The target was a DinB family protein from *Brevibacillus agri*.

Target sequence: MLGHLCDSAINNLARFVRAQTEQPYALIPYQQDEWVKAQAYQARPAFEIVQLWSSLNRSVVAVMAAMPPAACEHACILADGTTVSLRWLMEDYVAHMGHHLGQLSGSLARARRLTSIPFGDALRAQK

Starting nanobody binder, numbered sequentially along the chain: QVQLQESGGGLVQPGGSLRLSCAASGTFSDYDNNGWYRQAPGKERELVASIFSSNRTHYAESVEGRFTISRDNVKNTLYLQMNSLKPEDTAMYYCRDANRNSWGQGTQVTVSS

Structure prediction before any mutation:
């Protein structure tokens, strides 16, 4: 579950850094299923994956906070050929993360009925 | 490799409506946009509508206000609601998963009196 969110963070961190100097920036898509497979998340302790996710997103926040305002308007070319601003890409990442956190919260609320274990511990106990 | 299957095309009069569906054999890409494209005879394939994992959407100017893209992630199905159809909307319509660069076989939409 969290593994593909780590991959999303890795790829989007790279995009937010590169798009500041590459104009127009042609977005490099990645193969989500191949990334999860190569990362072997199922063989890793759940707490390690949580720490990775947290650290990657702290870096994303730092890049966004330090970004020069003019860079937010840089053109980015998506895989479908449409052009958006770097601002749009960053907003999309935040919205995408919010969607997934909502799904996790719903699953955790159901699990809370059966136990009061924190979400990370509940994931580890289940598998 | 995800497989995509379009349906819902057909013959319709100008001003009519159709709803296209695209069933995927697995989950759509979560990171990139998925969308509908169309190709009229003798023309290049063009983007019609895209929907992002964030549920934000993009439309070609020629269809904005008339077409609505949507997605059902439980059914792994992408939809295109087409209203106020015009003869210039006549084309083969294709579903695409942009991250995997996967295309469906297409479904024909014909708008004529």
């Amino acid at each position: 579950m969290l593994g593909h969110l780590c991959d999303s963070a890795i790829n989007n961190l790279a995009r937010f850094v590169r798009a500041q100097t590459e104009q127009p920036y042609a977005l490099i898509p990645y193969q989500q299923d191949e990334w999860v497979k190569a990362q072997a998340y199922q063989a890793r302790p759940a707490f390690e994956i949580v720490q990775l996710w947290s650290s990657l997103n702290r870096s994303v926040v730092a890049v966004m906070a330090a970004m020069p305002p003019a860079a937010c308007e840089h053109a980015c070319i998506l895989a479908d050929g449409t052009t958006v601003s770097l601002r749009w890409l960053m907003e999309d990442y935040v919205a995408h993360m919010g969607h997934h956190l909502g799904q996790l919260s719903g699953s955790l609320a159901r699990a809370r009925r059966l136990t009061s274990i924190p979400f990370g511990d509940a994931l580890r106990a289940q598998k | 490799q995800v497989q995509l299957q379009e349906s819902g095309g057909g013959l319709v009069q100008p001003g009519g409506s159709l709803r296209l569906s695209c069933a995927a054999s697995g989950t759509f890409s979560d990171y990139d946009n998925n969308g509908w494209y169309r190709q009229a005879p003798g023309k290049e394939r063009e983007l019609v509508a895209s929907i992002f994992s964030s549920n934000r959407t993009h439309y070609a100017e020629s269809v904005e206000g008339r077409f609505t893209i949507s997605r059902d992630n439980v059914k792994n199905t992408l939809y295109l609601q087409m209203n106020s159809l015009k003869p210039e909307d006549t084309a083969m319509y294709y579903c695409r998963d942009a991250n995997r660069n996967s295309w469906g076989q297409g479904t024909q939409v014909t708008v004529s009196s």

All structures and binding outcomes described here were computed rather than measured.

## Variant 1: positions 52 and 53

The mutations Phe52→Ile and Ser53→Gly, both in the binder's CDR2 loop, left predicted affinity essentially unchanged. Neither the starting design nor this variant could be placed reliably on the target, so there were no contacts to compare. The starting design remained the parent sequence.

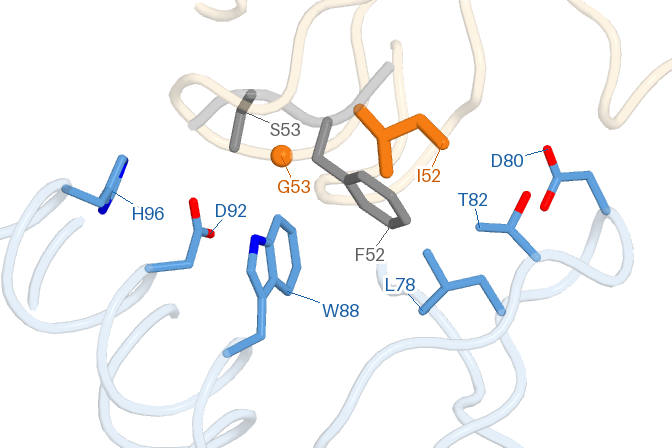
Phe52→Ile and Ser53→Gly with target Leu78, Trp88 and Asp92, showing old side chains in gray, new ones in orange and target residues in blue. In every panel, a dashed line is a polar contact in that particular model; the discussion ignores those that don't recur across predictions.

## Variant 2: positions 52 and 53

With Phe52→Ser and Ser53→Thr, computed binding stayed about level. Two small hydroxyl side chains now sat together in CDR2, but the binding mode remained undefined, and neither was kept.

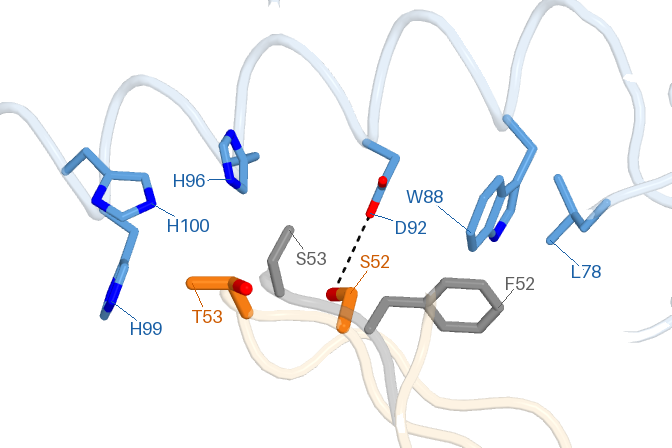
Phe52→Ser and Ser53→Thr with target Leu78, Trp88, Asp92 and His96.

## Variant 3: positions 53 and 56

Ser53→Ala with Arg56→Phe came out behind in the prediction. The pair removed a hydroxyl and a positive charge from CDR2, though without a dependable model of the complex neither loss could be tied to a contact.

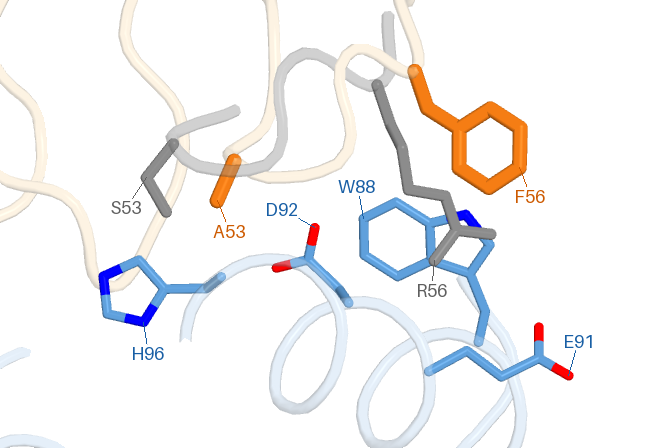
Ser53→Ala and Arg56→Phe with target Trp88, Glu91, Asp92 and His96.

## Variant 4: positions 31 and 54

Computed binding went down when Tyr31→Phe in CDR1 was paired with Ser54→Asn in CDR2. The first mutation removed only a hydroxyl and the second introduced an amide. The binder's placement stayed uncertain, leaving the decline unexplained.

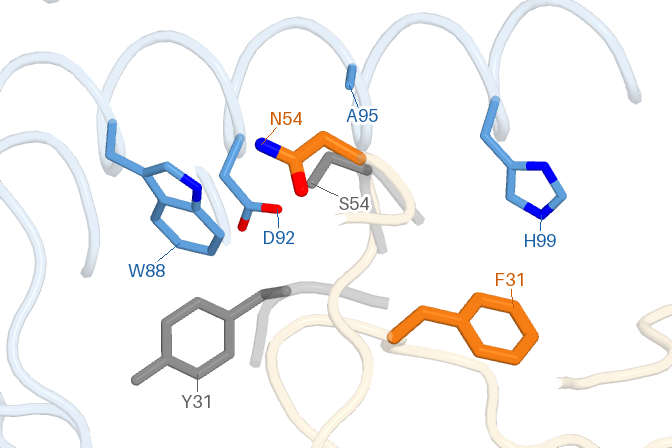
Tyr31→Phe and Ser54→Asn with target Trp88, Asp92 and His99, the old binder laid onto the new pose.

## Variant 5: positions 31 and 54

Tyr31→Val and Ser54→Arg decreased predicted affinity. CDR1 lost an aromatic ring and CDR2 gained a long cationic side chain, but again no trustworthy interface emerged to show which mattered.

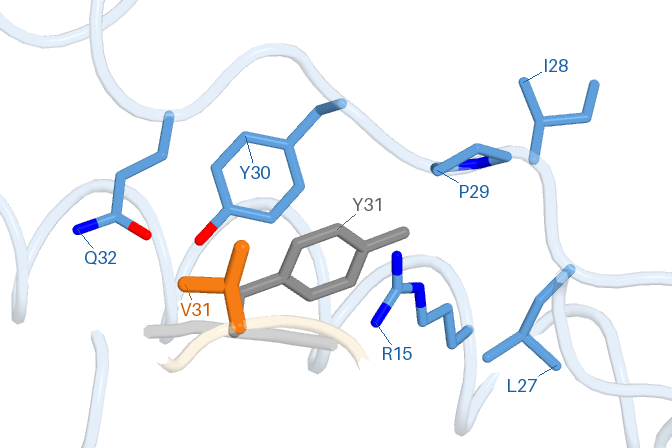
Tyr31→Val with target Arg15, Leu27, Tyr30 and Gln32.

## Variant 6: positions 33 and 54

The combination of Asn33→Arg in CDR1 and Ser54→Met in CDR2 was predicted to destabilize the complex. Both side chains became longer and more flexible, and no clear binding mode resulted. The starting design was still the parent sequence.

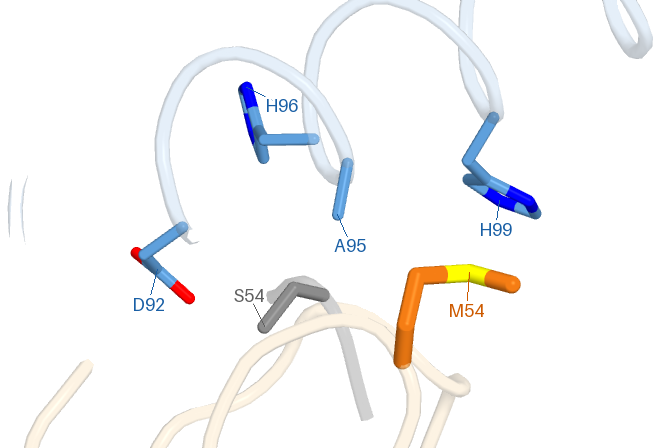
Ser54→Met with target Asp92, Ala95, His96 and His99.

## Variant 7: positions 53 and 55

Ser53→Gly and Asn55→Thr, both in CDR2, greatly increased predicted affinity, and this variant became the parent sequence. The binder now took up a defined position, although the new residues made little contact themselves: Gly53 grazed target Asp92, and Thr55 grazed target Trp88 and Asp92. The benefit may therefore have come from loop shape, since glycine permits backbone angles that other residues resist. Gly53 had made no difference alongside Ile52 in variant 1, so it was not sufficient in every context.

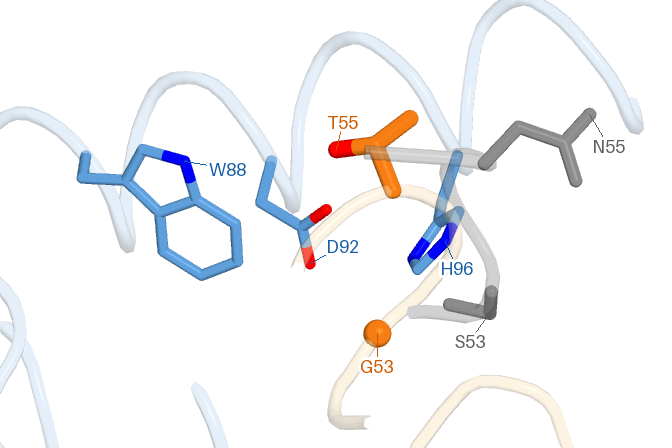
Ser53→Gly and Asn55→Thr with target Trp88, Asp92 and His96.

## Variant 8: positions 33 and 100

Computed binding went down sharply with Asn33→Tyr in CDR1 and Arg100→Ser in CDR3. In the parent sequence, binder Asn33 had hydrogen-bonded to the backbone of target Ala79 and Asp80 and to the Asp80 side chain, while binder Arg100 lay against target Gln31. The variant had no dependable placement. A rigid tyrosine may have been unable to reproduce the amide's bonds, and serine may have been too short to reach Gln31.

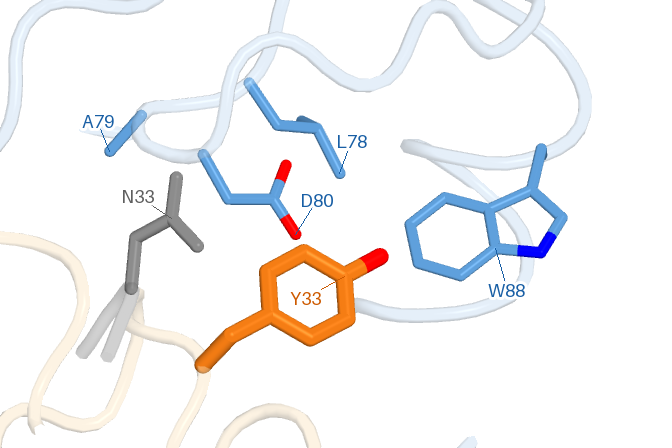
Asn33→Tyr with target Leu78, Ala79, Asp80 and Trp88.

## Variant 9: positions 33 and 52

Asn33→Arg with Phe52→Ile came out roughly even in the prediction and was not carried forward. The binder sat differently on the target. Its Arg33 exchanged the asparagine's backbone hydrogen bonds for a salt bridge to target Asp80 and a hydrogen bond to target Thr82. Binder Phe52 had covered a hydrophobic patch formed by target Leu27, Leu78, Trp88 and Leu89, whereas Ile52 reached only Leu78 and Thr82. The new charge pair may have offset the reduced packing.

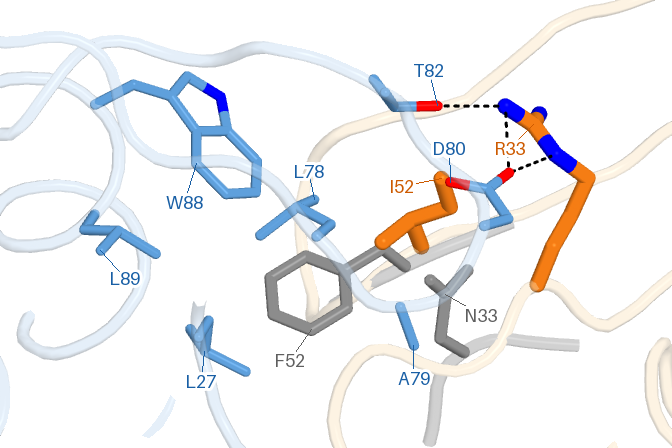
Asn33→Arg and Phe52→Ile with target Leu27, Leu78, Asp80, Thr82, Trp88 and Leu89.

## Variant 10: positions 31 and 54

Tyr31→Lys and Ser54→Thr were predicted to destabilize the complex severely. Binder Tyr31 had rested against target Ser8 and His96, both in helices, and binder Ser54 had only skimmed target Asp92 and His96. The mutations left the binder's position unresolved. Loss of the ring was a plausible cause, although a branched threonine could also have disturbed CDR2.

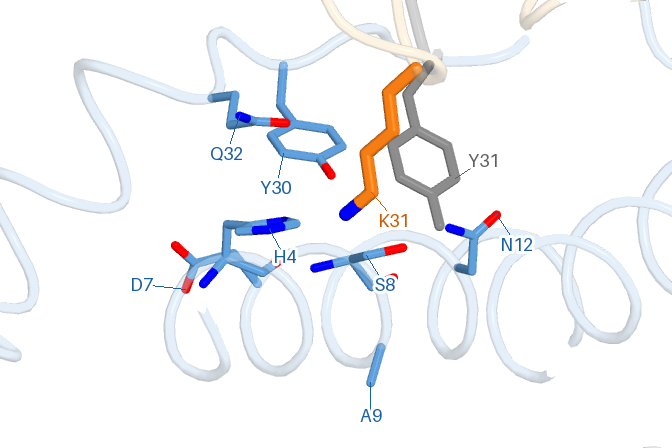
Tyr31→Lys with target His4, Ser8 and Asn12, the variant laid onto the earlier design's pose.

## Variant 11: positions 54 and 58

Predicted affinity decreased with the CDR2 mutations Ser54→Ala and His58→Thr. Binder Ala54 engaged the target more than serine had, hydrogen-bonding through its backbone to Asp92 and touching His96, and binder Ala98 gained contact with target Asp80. However, the shorter Thr58 lost the histidine's packing against target Thr82, and binder Asn99 lost its hydrogen bond to the backbone of target Tyr30. These losses apparently outweighed the gains.

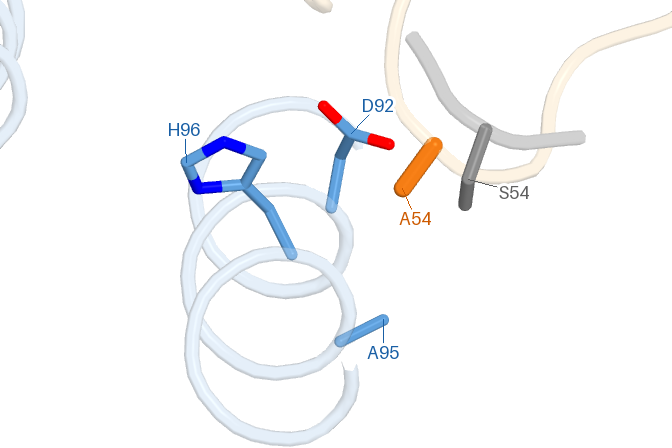
Ser54→Ala with target Asp92, Ala95 and His96.

## Variant 12: positions 58 and 98

His58→Tyr in CDR2 and Ala98→Val in CDR3 came out far behind in the prediction. Binder His58 had contacted target Thr82, and binder Ala98 had lain against target Ala79. With both enlarged, the complex could no longer be modelled reliably, perhaps because there was little spare room along this stretch of the target.

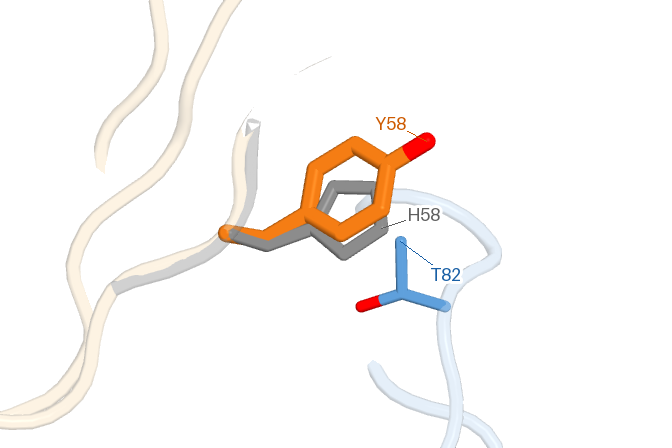
His58→Tyr with target Thr82, the variant laid onto the earlier design's pose.

## Variant 13: positions 55 and 100

Thr55→Ile together with Arg100→Ser caused a large decrease in predicted affinity. Binder Thr55 had lightly touched target Trp88 and Asp92, binder Arg100 had packed against target Gln31, and the defined binding mode disappeared with them. Isoleucine offered no hydroxyl to the nearby carboxylate, but Ser100 had also accompanied the steep decline in variant 8, so either mutation could have been responsible.

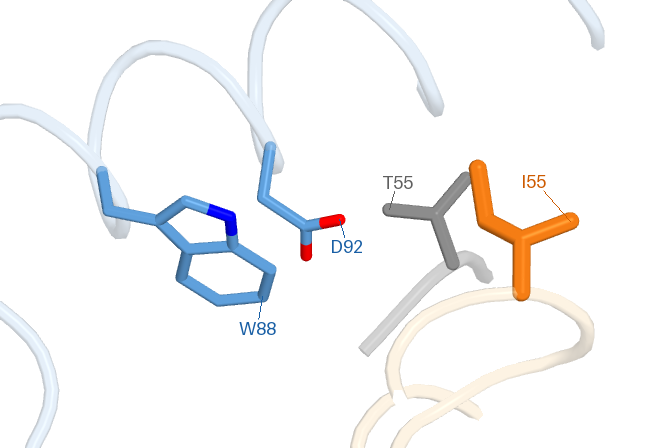
Thr55→Ile with target Trp88 and Asp92, the variant laid onto the earlier design's pose.

## Variant 14: positions 96 and 100

With Arg96→Phe and Arg100→Gln, both in CDR3, computed binding went down steeply. Binder Arg96 had donated a hydrogen bond to the backbone of target Ala79, which phenylalanine's side chain could not do, and binder Arg100 had contacted target Gln31. No convincing placement remained. Removing two positive charges may also have been costly against an acidic surface.

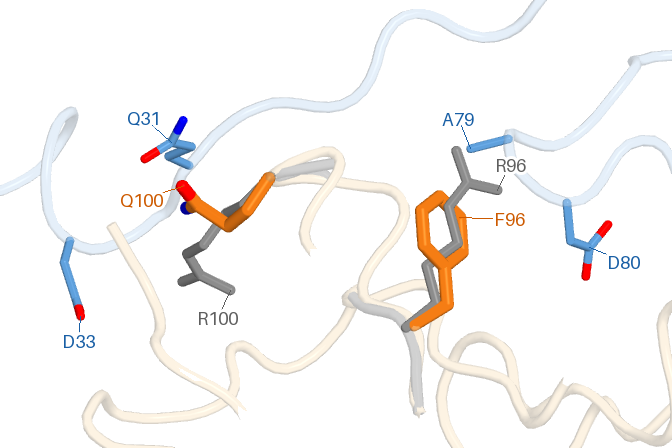
Arg96→Phe and Arg100→Gln with target Gln31, Asp33, Ala79 and Asp80, the variant laid onto the earlier design's pose.

## Variant 15: positions 29 and 54

Ser29→Gly in CDR1 and Ser54→Trp in CDR2 were predicted to stabilize the complex, and both entered the parent sequence. Where binder Ser54 had made only glancing contact, Trp54 lay across target Ala95, His96 and His99 and hydrogen-bonded through its backbone to target Asp92. A broad indole ring plausibly suited this histidine-rich helix face.

Binder Gly29 brushed target Gln32 just as serine had. Nearby, however, binder Asp30 gained hydrogen bonds to target His4 and, through its backbone, Gln32, while binder Tyr31 gained contact with target Asn12. Glycine may have let CDR1 settle, so the improvement could not be assigned to tryptophan alone.

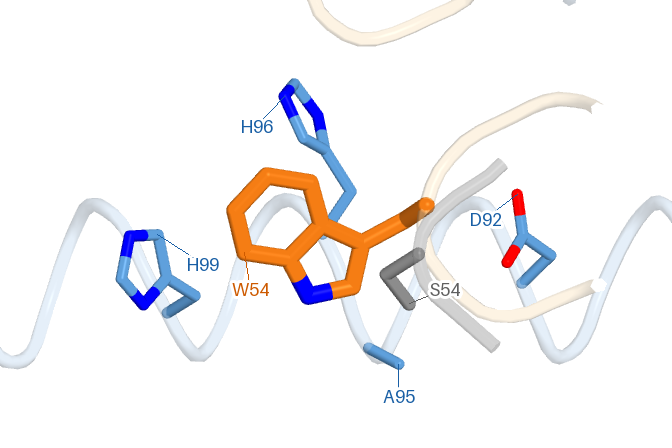
Ser54→Trp with target Asp92, Ala95, His96 and His99.

## Variant 16: positions 34 and 100

Asn34→Leu in CDR1 and Arg100→Glu in CDR3 came out behind the new parent sequence in the prediction. Binder position 34 made no consistent target contact before or after. Binder Glu100 still touched target Gln31 but lost the salt bridge that arginine now formed with target Asp33, and like charges probably made an unfavorable pair there. Binder Tyr31 and Asn33 gained hydrogen bonds, while binder Tyr31, Trp54 and framework Leu47 each lost some packing.

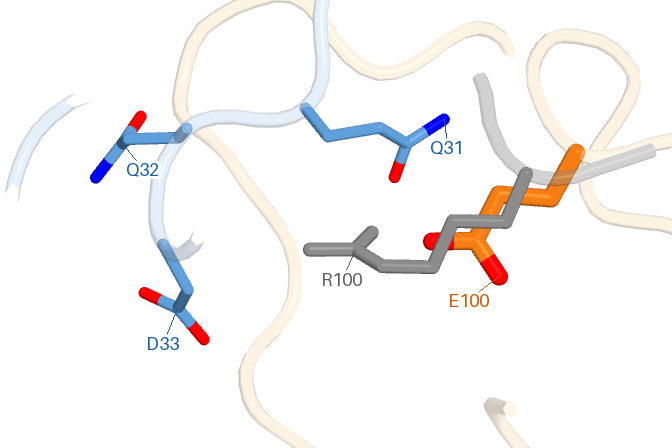
Arg100→Glu with target Gln31, Gln32 and Asp33.

## Variant 17: positions 52 and 100

Predicted affinity decreased markedly with Phe52→Trp and Arg100→Ser. Binder Trp52 covered the same hydrophobic target residues as phenylalanine, but Ser100 lost the salt bridge to target Asp33 and hardly reached target Gln31. Binder Tyr31 gained a hydrogen bond to target His96 while leaving Asn12, and binder Arg56 lost its bond to the backbone of target Thr83. Every variant carrying Ser100 had fared poorly, which cast suspicion on it, though the larger ring may also have displaced its neighbors.

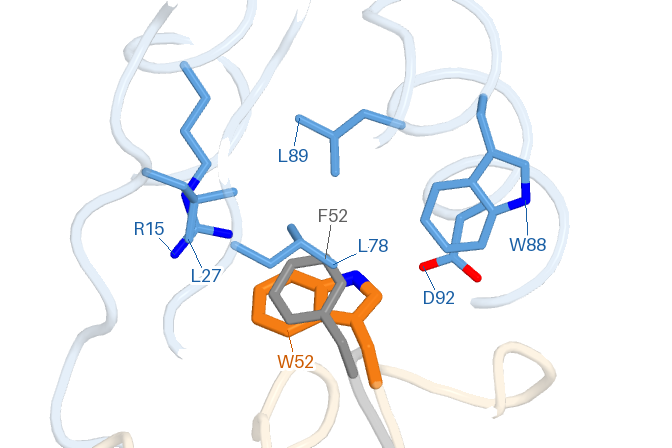
Phe52→Trp with target Leu27, Leu78, Trp88 and Leu89.

## Variant 18: positions 33 and 55

Asn33→Leu and Thr55→Pro were predicted to destabilize the complex substantially. Binder Leu33 kept the contact with target Asp80 and added one with Leu78. Binder Thr55, however, had hydrogen-bonded to target Asp92 through both backbone and side chain, and proline, with neither an amide hydrogen nor a hydroxyl, lost contact with the target. Binder Asp30 also lost its bonds to target His4 and His96, and binder Phe52 left target Leu27, suggesting that the disturbance had spread.

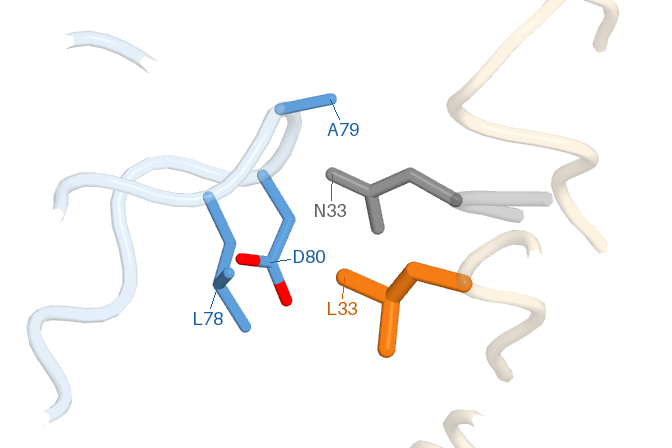
Asn33→Leu with target Leu78, Ala79 and Asp80.

## Variant 19: positions 31 and 54

Tyr31→Leu with Trp54→Tyr sent computed binding far down. Binder Tyr31 had packed against target Asn12, Tyr93 and His96, and binder Trp54 against target Ala95, His96 and His99. Shrinking both left no reliable binding mode, possibly because two supports around His96 were weakened at once.

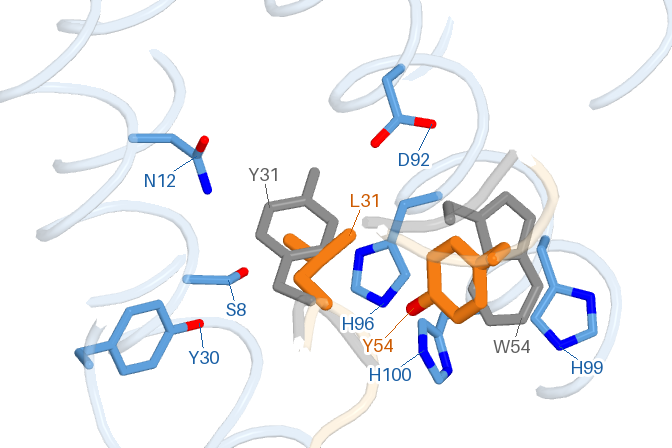
Tyr31→Leu and Trp54→Tyr with target Asn12, Asp92, His96 and His99, the variant laid onto the earlier design's pose.

## The final design and the target's preferences

Variant 15 was the best design, carrying Ser29→Gly, Ser53→Gly, Ser54→Trp and Asn55→Thr. It came out far ahead of the starting design in the prediction, although its interface was modelled with only moderate confidence.

Final sequence: QVQLQESGGGLVQPGGSLRLSCAASGTFGDYDNNGWYRQAPGKERELVASIFGWTRTHYAESVEGRFTISRDNVKNTLYLQMNSLKPEDTAMYYCRDANRNSWGQGTQVTVSS

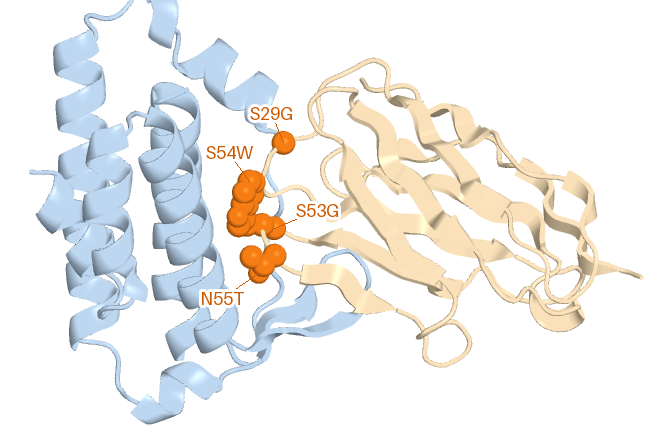
The final complex, with the target in pale blue, the binder in pale orange and side chains that differ from the start as orange spheres.

Because mutations always came in pairs, preferences at single positions remained inferences. The predictions favored aromatic residues at binder positions 31 and 54, tyrosine and tryptophan respectively, around target His96, with binder Asp30 hydrogen-bonding to target His4, His96 and His100. They favored binder Phe52 on the hydrophobic patch around target Leu78 and Trp88, followed by glycine at 53 and threonine at 55, whose hydroxyl and backbone both engaged target Asp92.

Target residues 79 to 83 were met largely by polar binder side chains: Asn33, Ser50, Arg56, His58 and Arg96. In CDR3, the predictions favored a long, positive Arg100 beside target Gln31 and Asp33, next to the hydrogen bond from binder Asn99 to the backbone of target Tyr30. They disfavored variants that replaced binder Tyr31 or Arg100, put isoleucine or proline at 55, put tyrosine or leucine at 33, or enlarged positions 58 and 98 together.